# Editing an antibody Fv against a Chitinophaga DUF4890 domain-containing protein

The target, a DUF4890 domain-containing protein from Chitinophaga: MVLKTKTRPAFLAAFLMLITFAASAQNKAILKDSTPEQLAKMQTEWMQEKLGLSTTQTAQVYDVNLQYARKNAPLLQSTAGKRSRFKKLKALQEEKLAALGKILDADQYKNYEALRKQMLNSIKESRK

The starting Fv, numbered sequentially along each chain: VH: QVQLVESGGGVVQPGGSLRLSCAASGFTFRDSHLHWVRQVPGKGLEWVAIILGRTGKIYYADSVQGRFTISRDNSKKTLFLRMNSLRAEDTAVYYCAKALEGILAIAYWGQGTLVTVSS VL: DIQMTQSPSTLSASVGDRVTITCRASQGVRNELAWYQQKPGKAPKLLIYKASSLQSGVPSRFSGSGSGTEFTLTITSLQPEDFATYYCQQNYDGGTFGQGTKVEIK

This is the structural model for those sequences.
Amino acid sequence: MVLKTKTRPAFLAAFLMLITFAASAQNKAILKDSTPEQLAKMQTEWMQEKLGLSTTQTAQVYDVNLQYARKNAPLLQSTAGKRSRFKKLKALQEEKLAALGKILDADQYKNYEALRKQMLNSIKESRK
Amino acid sequence: QVQLVESGGGVVQPGGSLRLSCAASGFTFRDSHLHWVRQVPGKGLEWVAIILGRTGKIYYADSVQGRFTISRDNSKKTLFLRMNSLRAEDTAVYYCAKALEGILAIAYWGQGTLVTVSS
Amino acid sequence: DIQMTQSPSTLSASVGDRVTITCRASQGVRNELAWYQQKPGKAPKLLIYKASSLQSGVPSRFSGSGSGTEFTLTITSLQPEDFATYYCQQNYDGGTFGQGTKVEIK
């Protein structure tokens, strides 16, 4: 998903809220205070509920969510330029989606992408 | 070397409560998927509960849902099964079990602890 | 709970025989199926996981096949140590076991 260059700083924060399925300032504060393990657990529980994960898929999805929450963490704390950090976070997200594609079936993966898009649209509408 | 040692079994009246413990060693406890499985002497295996490593997500067999609670204490490397509203059909040997790394198939079993529900 | 039905419940066989045990799930479980061997007074031993993967240390005469709702455990040349009770277990939703198949000497 590509946004206009003017919104790149706000896009990073919104992107993280989208990943954790958060839409409010309270959820944004929880994101700042959460460990990678807490974020991975929250996202996995959401995915289990929305996608109907099997017992084995739930374990595997958690490991992927944790791996990428840990990889994202230093980029969020970096003082590097915002464009550079966004590129790296986007690349990590693409890697994560590929890893999830090996775990989720085609319908689950399609539903996952649709739910992410729906949440982004909901965030845009709430700002009007 | 993986070791699993159950304790807390005994005789209890119908409607009573009991807590089973499973002391674990020889593996990364908090990362491991753990099971309670029971077996009536001379009968087949029956799944009771699963707790996933790391996530802590829990699954119960229909026969125990709402009456039994699985939990773990990672600092003590101990798995628990709290059993409430016990019935005669809950009489069995209860096994603590550990899955293979990365999957849910069970590779390691404890010795079992006998729970007898009778008046 | 997903019900797992094994057949036969009891099977009589001779050393050297080819033995086939089936396991049917009440709904699809993909390849999330394991097979166990249990002898009296002993804990079960894992034979097969993910429907067809042989556990380390298990003889190659054991094999598993199937996916979805129907699965088979095959022993291609039964040995004296193979007389035991065999269980399937699904891990797609929870961990339900089949009722068991006892393989007895003929």
């Amino acid at each position: 998903m590509v946004l206009k260059t003017k919104t790149r700083p706000a896009f990073l924060a919104a992107f993280l809220m989208l990943i954790t399925f958060a839409a409010s300032a309270q959820n944004k504060a929880i994101l700042k205070d959460s460990t990678p393990e807490q974020l991975a657990k929250m996202q996995t529980e959401w995915m289990q509920e929305k996608l109907g994960l099997s017992t084995t898929q739930t374990a595997q999805v958690y490991d992927v969510n944790l791996q990428y929450a840990r990889k994202n963490a230093p980029l969020l704390q970096s003082t590097a330029g915002k464009r550079s950090r966004f590129k790296k976070l986007k690349a990590l997200q693409e890697e994560k989606l590929a890893a999830l594609g090996k775990i989720l079936d085609a319908d689950q993966y399609k539903n996952y992408e649709a739910l992410r898009k729906q949440m982004l649209n909901s965030i845009k509408e709430s700002r009007k | 070397q993986v070791q699993l040692v159950e304790s807390g079994g005994g005789v209890v009246q119908p409607g009573g409560s009991l807590r089973l413990s499973c002391a674990a060693s020889g593996f990364t406890f908090r990362d491991s998927h753990l099971h309670w499985v029971r077996q009536v002497p001379g009968k087949g295996l029956e799944w009771v509960a699963i707790i996933l490593g790391r996530t802590g997500k829990i699954y119960y067999a229909d026969s125990v849902q709402g009456r039994f609670t699985i939990s773990r204490d990672n600092s003590k490397k101990t798995l628990f099964l709290r059993m409430n509203s016990l019935r005669a059909e809950d009489t069995a040997v209860y096994y603590c079990a550990k899955a293979l790394e990365g999957i849910l198939a069970i590779a390691y079993w404890g010795q079992g602890t006998l729970v007898t529900v009778s008046s | 709970d997903i019900q797992m039905t094994q057949s036969p419940s009891t099977l009589s066989a001779s050393v050297g025989d080819r033995v086939t045990i089936t396991c049917r799930a009440s709904q699809g479980v993909r390849n999330e199926l394991a097979w166990y061997q249990q002898k009296p007074g002993k804990a079960p031993k894992l034979l097969i996981y993910k429907a067809s993967s042989l556990q380390s240390g298990v003889p190659s005469r054991f094999s598993g096949s199937g996916s979805g709702t129907e699965f088979t455990l095959t022993i291609t040349s039964l040995q004296p140590e193979d007389f035991a009770t065999y269980y399937c277990q699904q891990n797609y939703d929870g961990g339900t076991f089949g009722q068991g198949t006892k393989v007895e000497i003929k």

Every structure here is computed, and the effect of each edit is inferred from those predictions rather than measured.

## Trial 1: VH L52→S / VL R30→N

True or false: VH L52→S / VL R30→N strengthens predicted binding to the target.

Prediction: False; binding gets weaker.

In the starting design, VH L52 in CDR-H2 rests against target T58 and A59, while VL R30 in CDR-L1 lies against target D105 and forms a salt bridge with it. Serine offers much less nonpolar surface than leucine, and asparagine has no charge to pair with aspartate. The variant cannot be placed on the target with confidence, and either edit could be responsible. The starting design remains the running best.

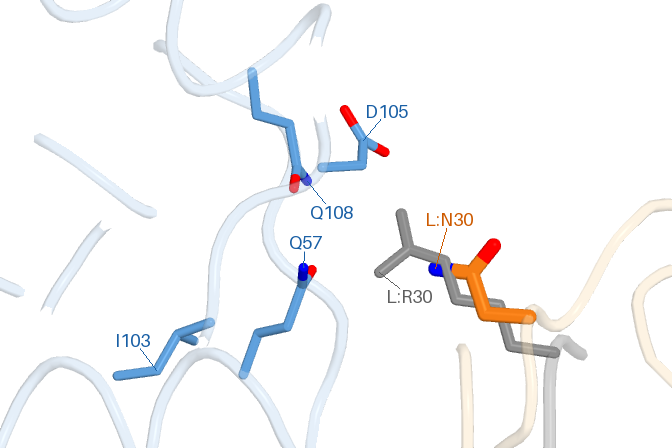
VL R30→N near target Q57, I103, D105 and Q108, with the old side chain in gray, the new one in orange and target residues in blue. These views use one predicted model apiece and draw its polar contacts as dashes; the text counts only contacts that most of the models share.

## Trial 2: VL E32→H

What's the likely effect of VL E32→H?

Prediction: Likely a loss in binding.

VL E32, in CDR-L1, touches target T56 and hydrogen-bonds to it. Histidine can form hydrogen bonds too, but it replaces a flexible, negatively charged side chain with a rigid ring that may fit this spot poorly. With no reliable model of the new complex, that remains an inference. The edit is dropped.

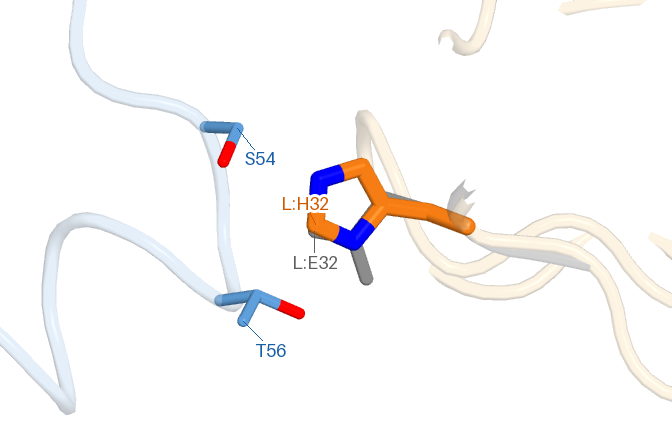
VL E32→H beside target S54 and T56, with the variant laid onto the earlier design's pose.

## Trial 3: VH R54→W / VL G94→S

Would the VH R54→W / VL G94→S variant be expected to bind less well than the running best?

Prediction: Yes, less well.

VH R54, in CDR-H2, lies against target Y62 and makes a salt bridge with target D63. Tryptophan might cover the tyrosine but cannot supply the charge. In CDR-L3, the backbone of VL G94 hydrogen-bonds to target T55, and adding a side chain could disturb a loop shape that relies on glycine. The variant's pose is uncertain and the two effects cannot be separated. Neither edit is kept.

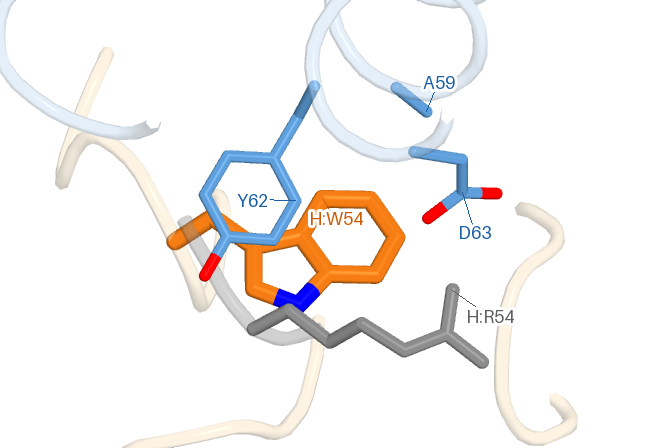
VH R54→W with target A59, Y62 and D63.

## Trial 4: VH K57→R

Is VH K57→R something I'd regret ordering, going by predicted binding?

Prediction: Probably; binding gets worse.

VH K57, in CDR-H2, leans on target Q48 and hydrogen-bonds to it. Arginine preserves the positive charge, yet the variant yields no dependable pose. This suggests that charge alone is not enough, and that lysine's shorter reach and compact tip suit the site better than a broad guanidinium group. Lysine stays.

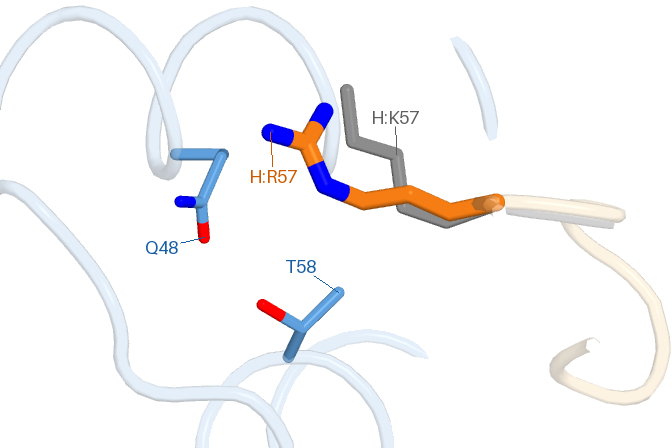
VH K57→R with target Q48 and T58.

## Trial 5: VL R30→K

In which direction does VL R30→K push predicted binding?

Prediction: Nowhere much; it stays about where it is.

Lysine at VL 30 keeps the salt bridge to target D105, though it loses the additional packing that arginine makes there. Either positive side chain appears to serve, so an exchange of lysine and arginine that is costly at VH 57 is tolerated here. With nothing gained, the starting design is still the running best.

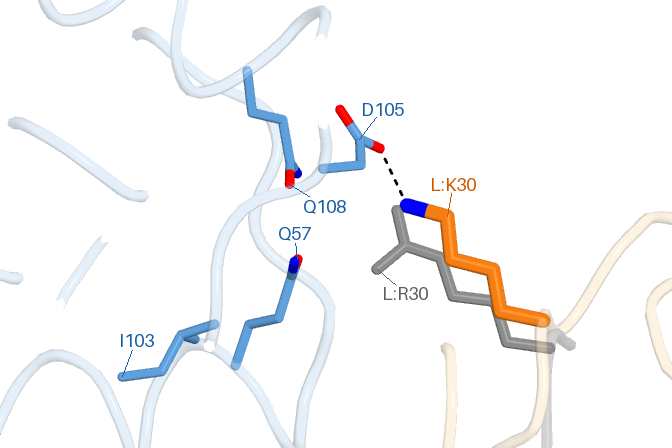
VL R30→K near target Q57, I103, D105 and Q108.

## Trial 6: VH L52→W

True or false: VH L52→W tightens modelled binding.

Prediction: False; binding weakens.

Tryptophan is hydrophobic like leucine, but its large, flat ring may not fit where VH L52 meets target T58 and A59. No trustworthy pose emerges to confirm this. Together with the serine in trial 1, it hints at a preference for a medium-sized nonpolar side chain, although the serine was never tried alone. Leucine is retained.

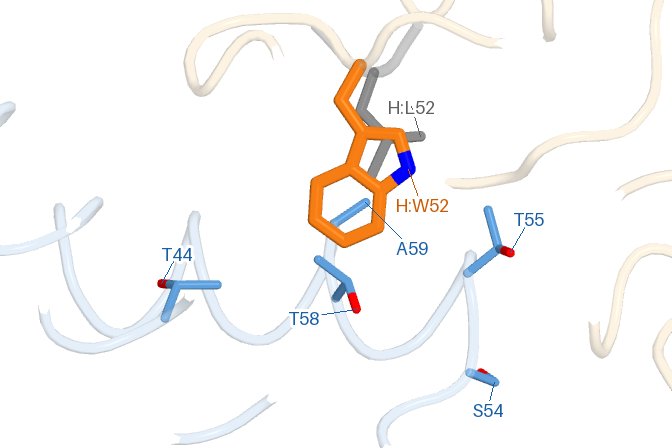
VH L52→W, laid onto the earlier design's pose, with target T44, S54, T55, T58 and A59.

## Trial 7: VH I58→E / VL D93→N

What is VH I58→E / VL D93→N likely to do?

Prediction: Likely a large gain in binding.

VL D93, in CDR-L3, only grazes target T55. As asparagine, it settles against target S54 and hydrogen-bonds to both the side chain and the backbone of target T55. An amide is about the size of the carboxylate it replaces, but it is neutral and can donate hydrogen bonds as well as accept them, which may suit this polar patch. VH 58, in CDR-H2, has no consistent target contact as either isoleucine or glutamate.

Other contacts shift too. VH I50 now touches target T55, and VH Y59 hydrogen-bonds to target T58. VL R30 leaves target D105 for a hydrogen bond to the backbone of target I103, and VL E32 loses its hydrogen bond to target T56.

The asparagine offers the more visible explanation, but neither edit is tried alone, so the gain belongs to the pair. Both are carried into the new running best.

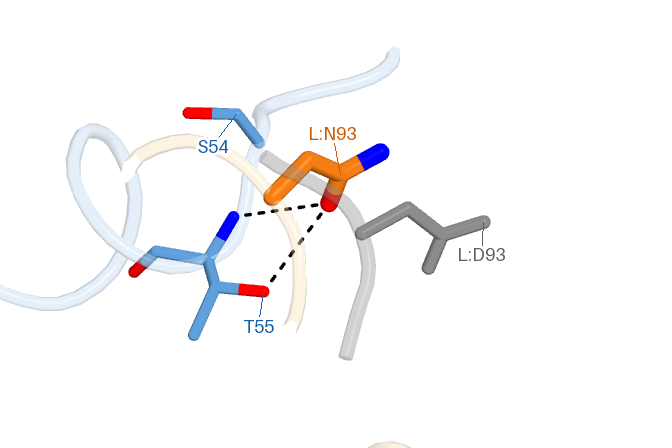
VL D93→N with target S54 and T55.

## Trial 8: VL N91→W

Would the VL N91→W variant bind less well than the running best in the models?

Prediction: Yes, far less well.

VL N91, in CDR-L3, hydrogen-bonds to target T56 through its backbone. Tryptophan has the same backbone atoms, but its bulk could push the loop out of position, and the complex can no longer be modelled with confidence. A side chain can evidently matter even when the contact is made by the main chain. The edit is discarded.

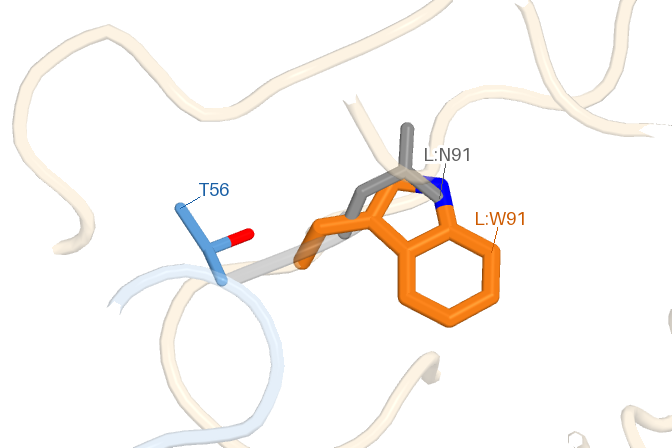
VL N91→W near target T56, with the variant laid onto the earlier design's pose.

## Trial 9: VL Y92→G / VL N93→T

Judging by the models, would I regret ordering VL Y92→G / VL N93→T?

Prediction: Very probably; binding gets much worse.

In the running best, VL Y92 packs against target S54 and Q57 and hydrogen-bonds to the latter. Its backbone also bonds to target S54 and to the backbones of target T55 and T56. Glycine removes the ring and loosens the loop. Next door, threonine lacks the amide with which VL N93 reaches target T55. No convincing pose remains, and the loss cannot be divided between the edits. Both are left behind.

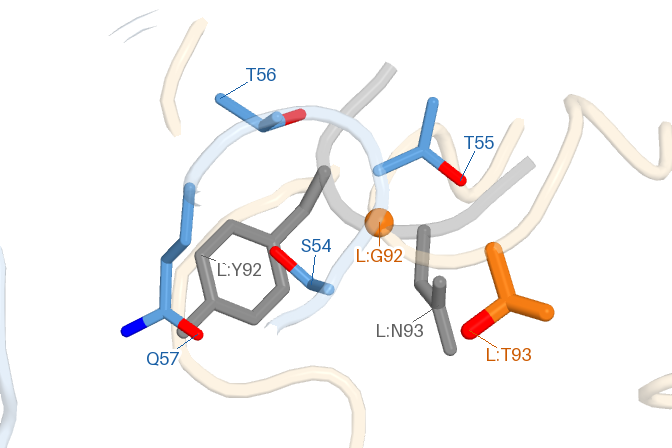
VL Y92→G / VL N93→T with target S54, T55, T56 and Q57.

## Trial 10: VL K50→L

Which way does VL K50→L move computed binding?

Prediction: Downward.

VL K50, in CDR-L2, just brushes target Q60, and leucine makes no lasting contact at all. Elsewhere, VL E32 regains its hydrogen bond to target T56, but VH I50 loses touch with target T55, and VL Y92 loses its packing on target Q57 and its backbone bond with target T56. The lysine may help position its neighbours, though its own slight contact does not explain the drop. The running best is unchanged.

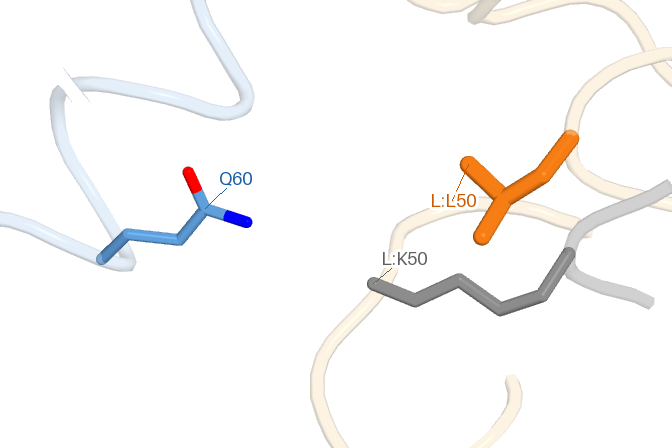
VL K50→L near target Q60.

## Trial 11: VL S53→N

True or false: VL S53→N improves predicted binding.

Prediction: False; binding is essentially unchanged.

VL 53 sits in CDR-L2, and neither serine nor asparagine makes steady contact with the target. Exchanging one small polar residue for another away from the interface would be expected to matter little. The edit is not carried forward.

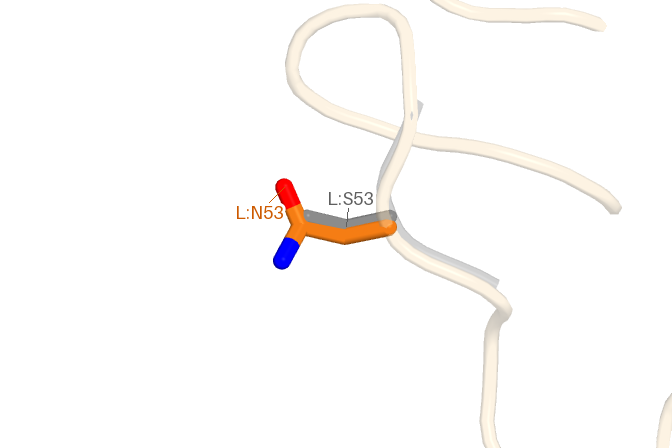
VL S53→N, with no target residue close enough to be drawn.

## Trial 12: VL Y92→V

What effect is VL Y92→V likely to have?

Prediction: Likely a large loss in binding.

Here VL 92 changes while VL N93 stays in place, and again the pose is unreliable. Valine is too short to reproduce tyrosine's packing on target S54 and Q57, and its side chain cannot form hydrogen bonds. Since glycine lacks the same features, both trials fit the idea that the tyrosine side chain helps seat the loop for its backbone bonds. Tyrosine stays.

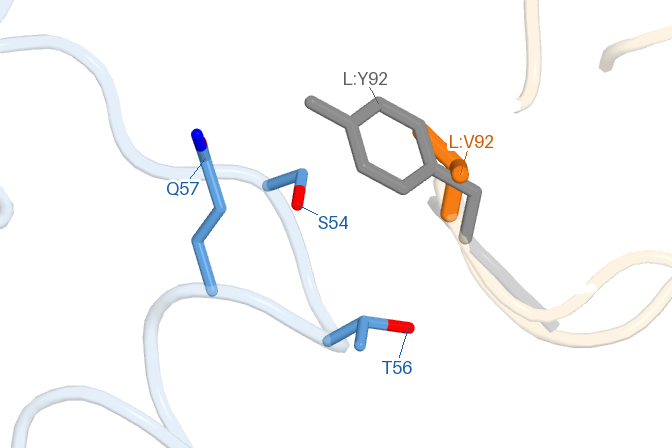
VL Y92→V with target S54, T56 and Q57.

## Trial 13: VH T55→I

Would the VH T55→I variant be predicted to bind less well than the running best?

Prediction: No, it would bind better.

VH T55, in CDR-H2, touches target Y62. Isoleucine keeps that contact and also reaches target T44. It is branched like threonine but longer and wholly nonpolar, so it plausibly fills more of the space between the two target residues.

Meanwhile, VH L52 picks up a contact with target T55 as VH I50 loses one. VL R30 returns from the backbone of target I103 to its packing and salt bridge with target D105, and VL Y92 loses its backbone bond to target S54. The edit is kept, making a new running best.

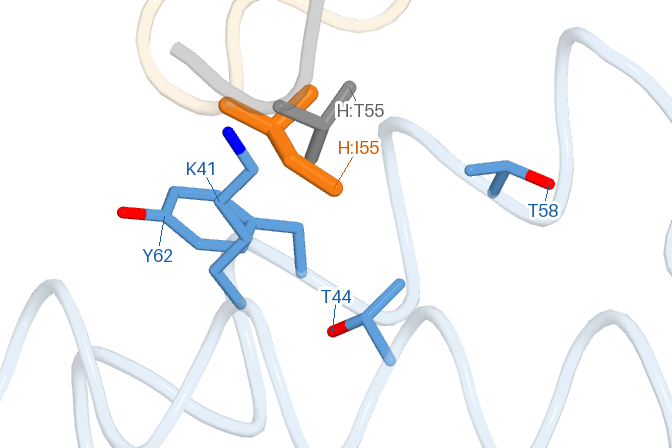
VH T55→I with target K41, T44, T58 and Y62.

## Trial 14: VH Y59→F

On predicted binding, is VH Y59→F an order I'd regret?

Prediction: No, it improves binding.

In the running best, VH Y59 in CDR-H2 rests on target T55 and hydrogen-bonds to target Q48. Phenylalanine gives up the hydroxyl and that bond, but packs against both target T55 and T58. The ring may sit more snugly on these threonines when it has no polar group to accommodate.

VL Y92 also recovers backbone bonds to target S54 and T56. VL R30 switches again from target D105 to the backbone of target I103, and VH L52 loses its contact with target T55. The edit is carried forward.

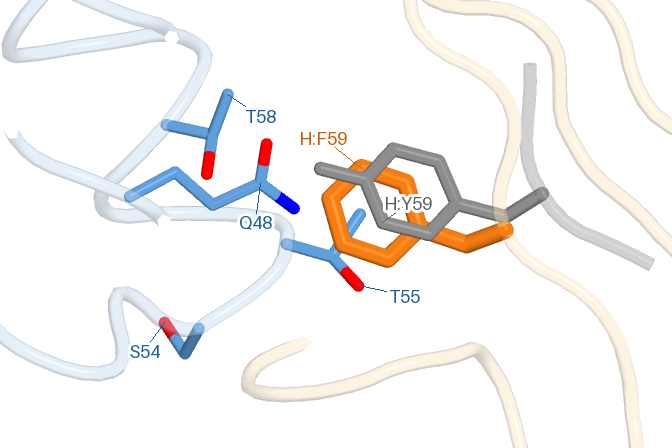
VH Y59→F with target Q48, S54, T55 and T58.

## The resulting design

The best design overall carries VH T55→I / VH I58→E / VH Y59→F / VL D93→N. It is predicted to bind far better than the starting Fv, and its interface is modelled with confidence.

Its sequence: VH: QVQLVESGGGVVQPGGSLRLSCAASGFTFRDSHLHWVRQVPGKGLEWVAIILGRIGKEFYADSVQGRFTISRDNSKKTLFLRMNSLRAEDTAVYYCAKALEGILAIAYWGQGTLVTVSS VL: DIQMTQSPSTLSASVGDRVTITCRASQGVRNELAWYQQKPGKAPKLLIYKASSLQSGVPSRFSGSGSGTEFTLTITSLQPEDFATYYCQQNYNGGTFGQGTKVEIK

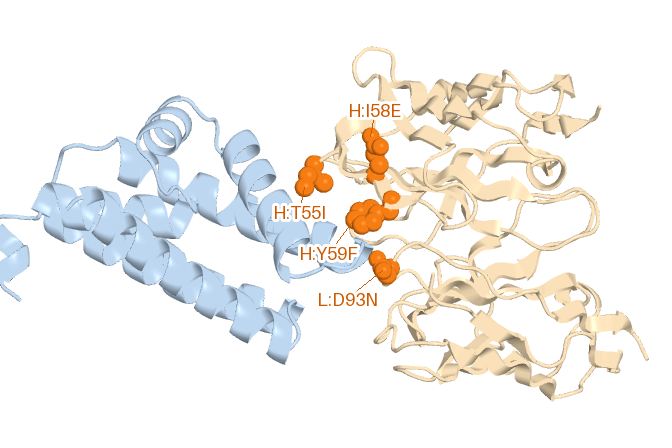
The whole final complex, with the target in pale blue, the binder in pale orange and the side chains that differ from the start as orange spheres.

## What this target wants from a binder

The predictions favor a network of hydrogen bonds to target S54 through Q57, where a loop runs into a helix. VL 91 to 94 supply it, largely through their backbone, with tyrosine at VL 92 and asparagine at VL 93, the latter gained alongside VH E58. VL E32 and VH L104 add packing on target T56.

Along the helical surface formed by target T44, T55, T58, A59 and Y62, the models favor nonpolar side chains of suitable size: leucine at VH 52, isoleucine at VH 55 and phenylalanine at VH 59. Around that patch, they keep VH R54 paired with target D63 and prefer lysine at VH 57 beside target Q48. The salt bridge from VL 30 to target D105 comes and goes as designs improve, so it appears dispensable.

The predictions argue against tryptophan at VH 52 or VL 91, a small side chain at VL 92, histidine at VL 32, arginine at VH 57 and leucine at VL 50. They favor leaving the backbone contacts of CDR-L3 undisturbed and adding nonpolar contact through small changes in CDR-H2.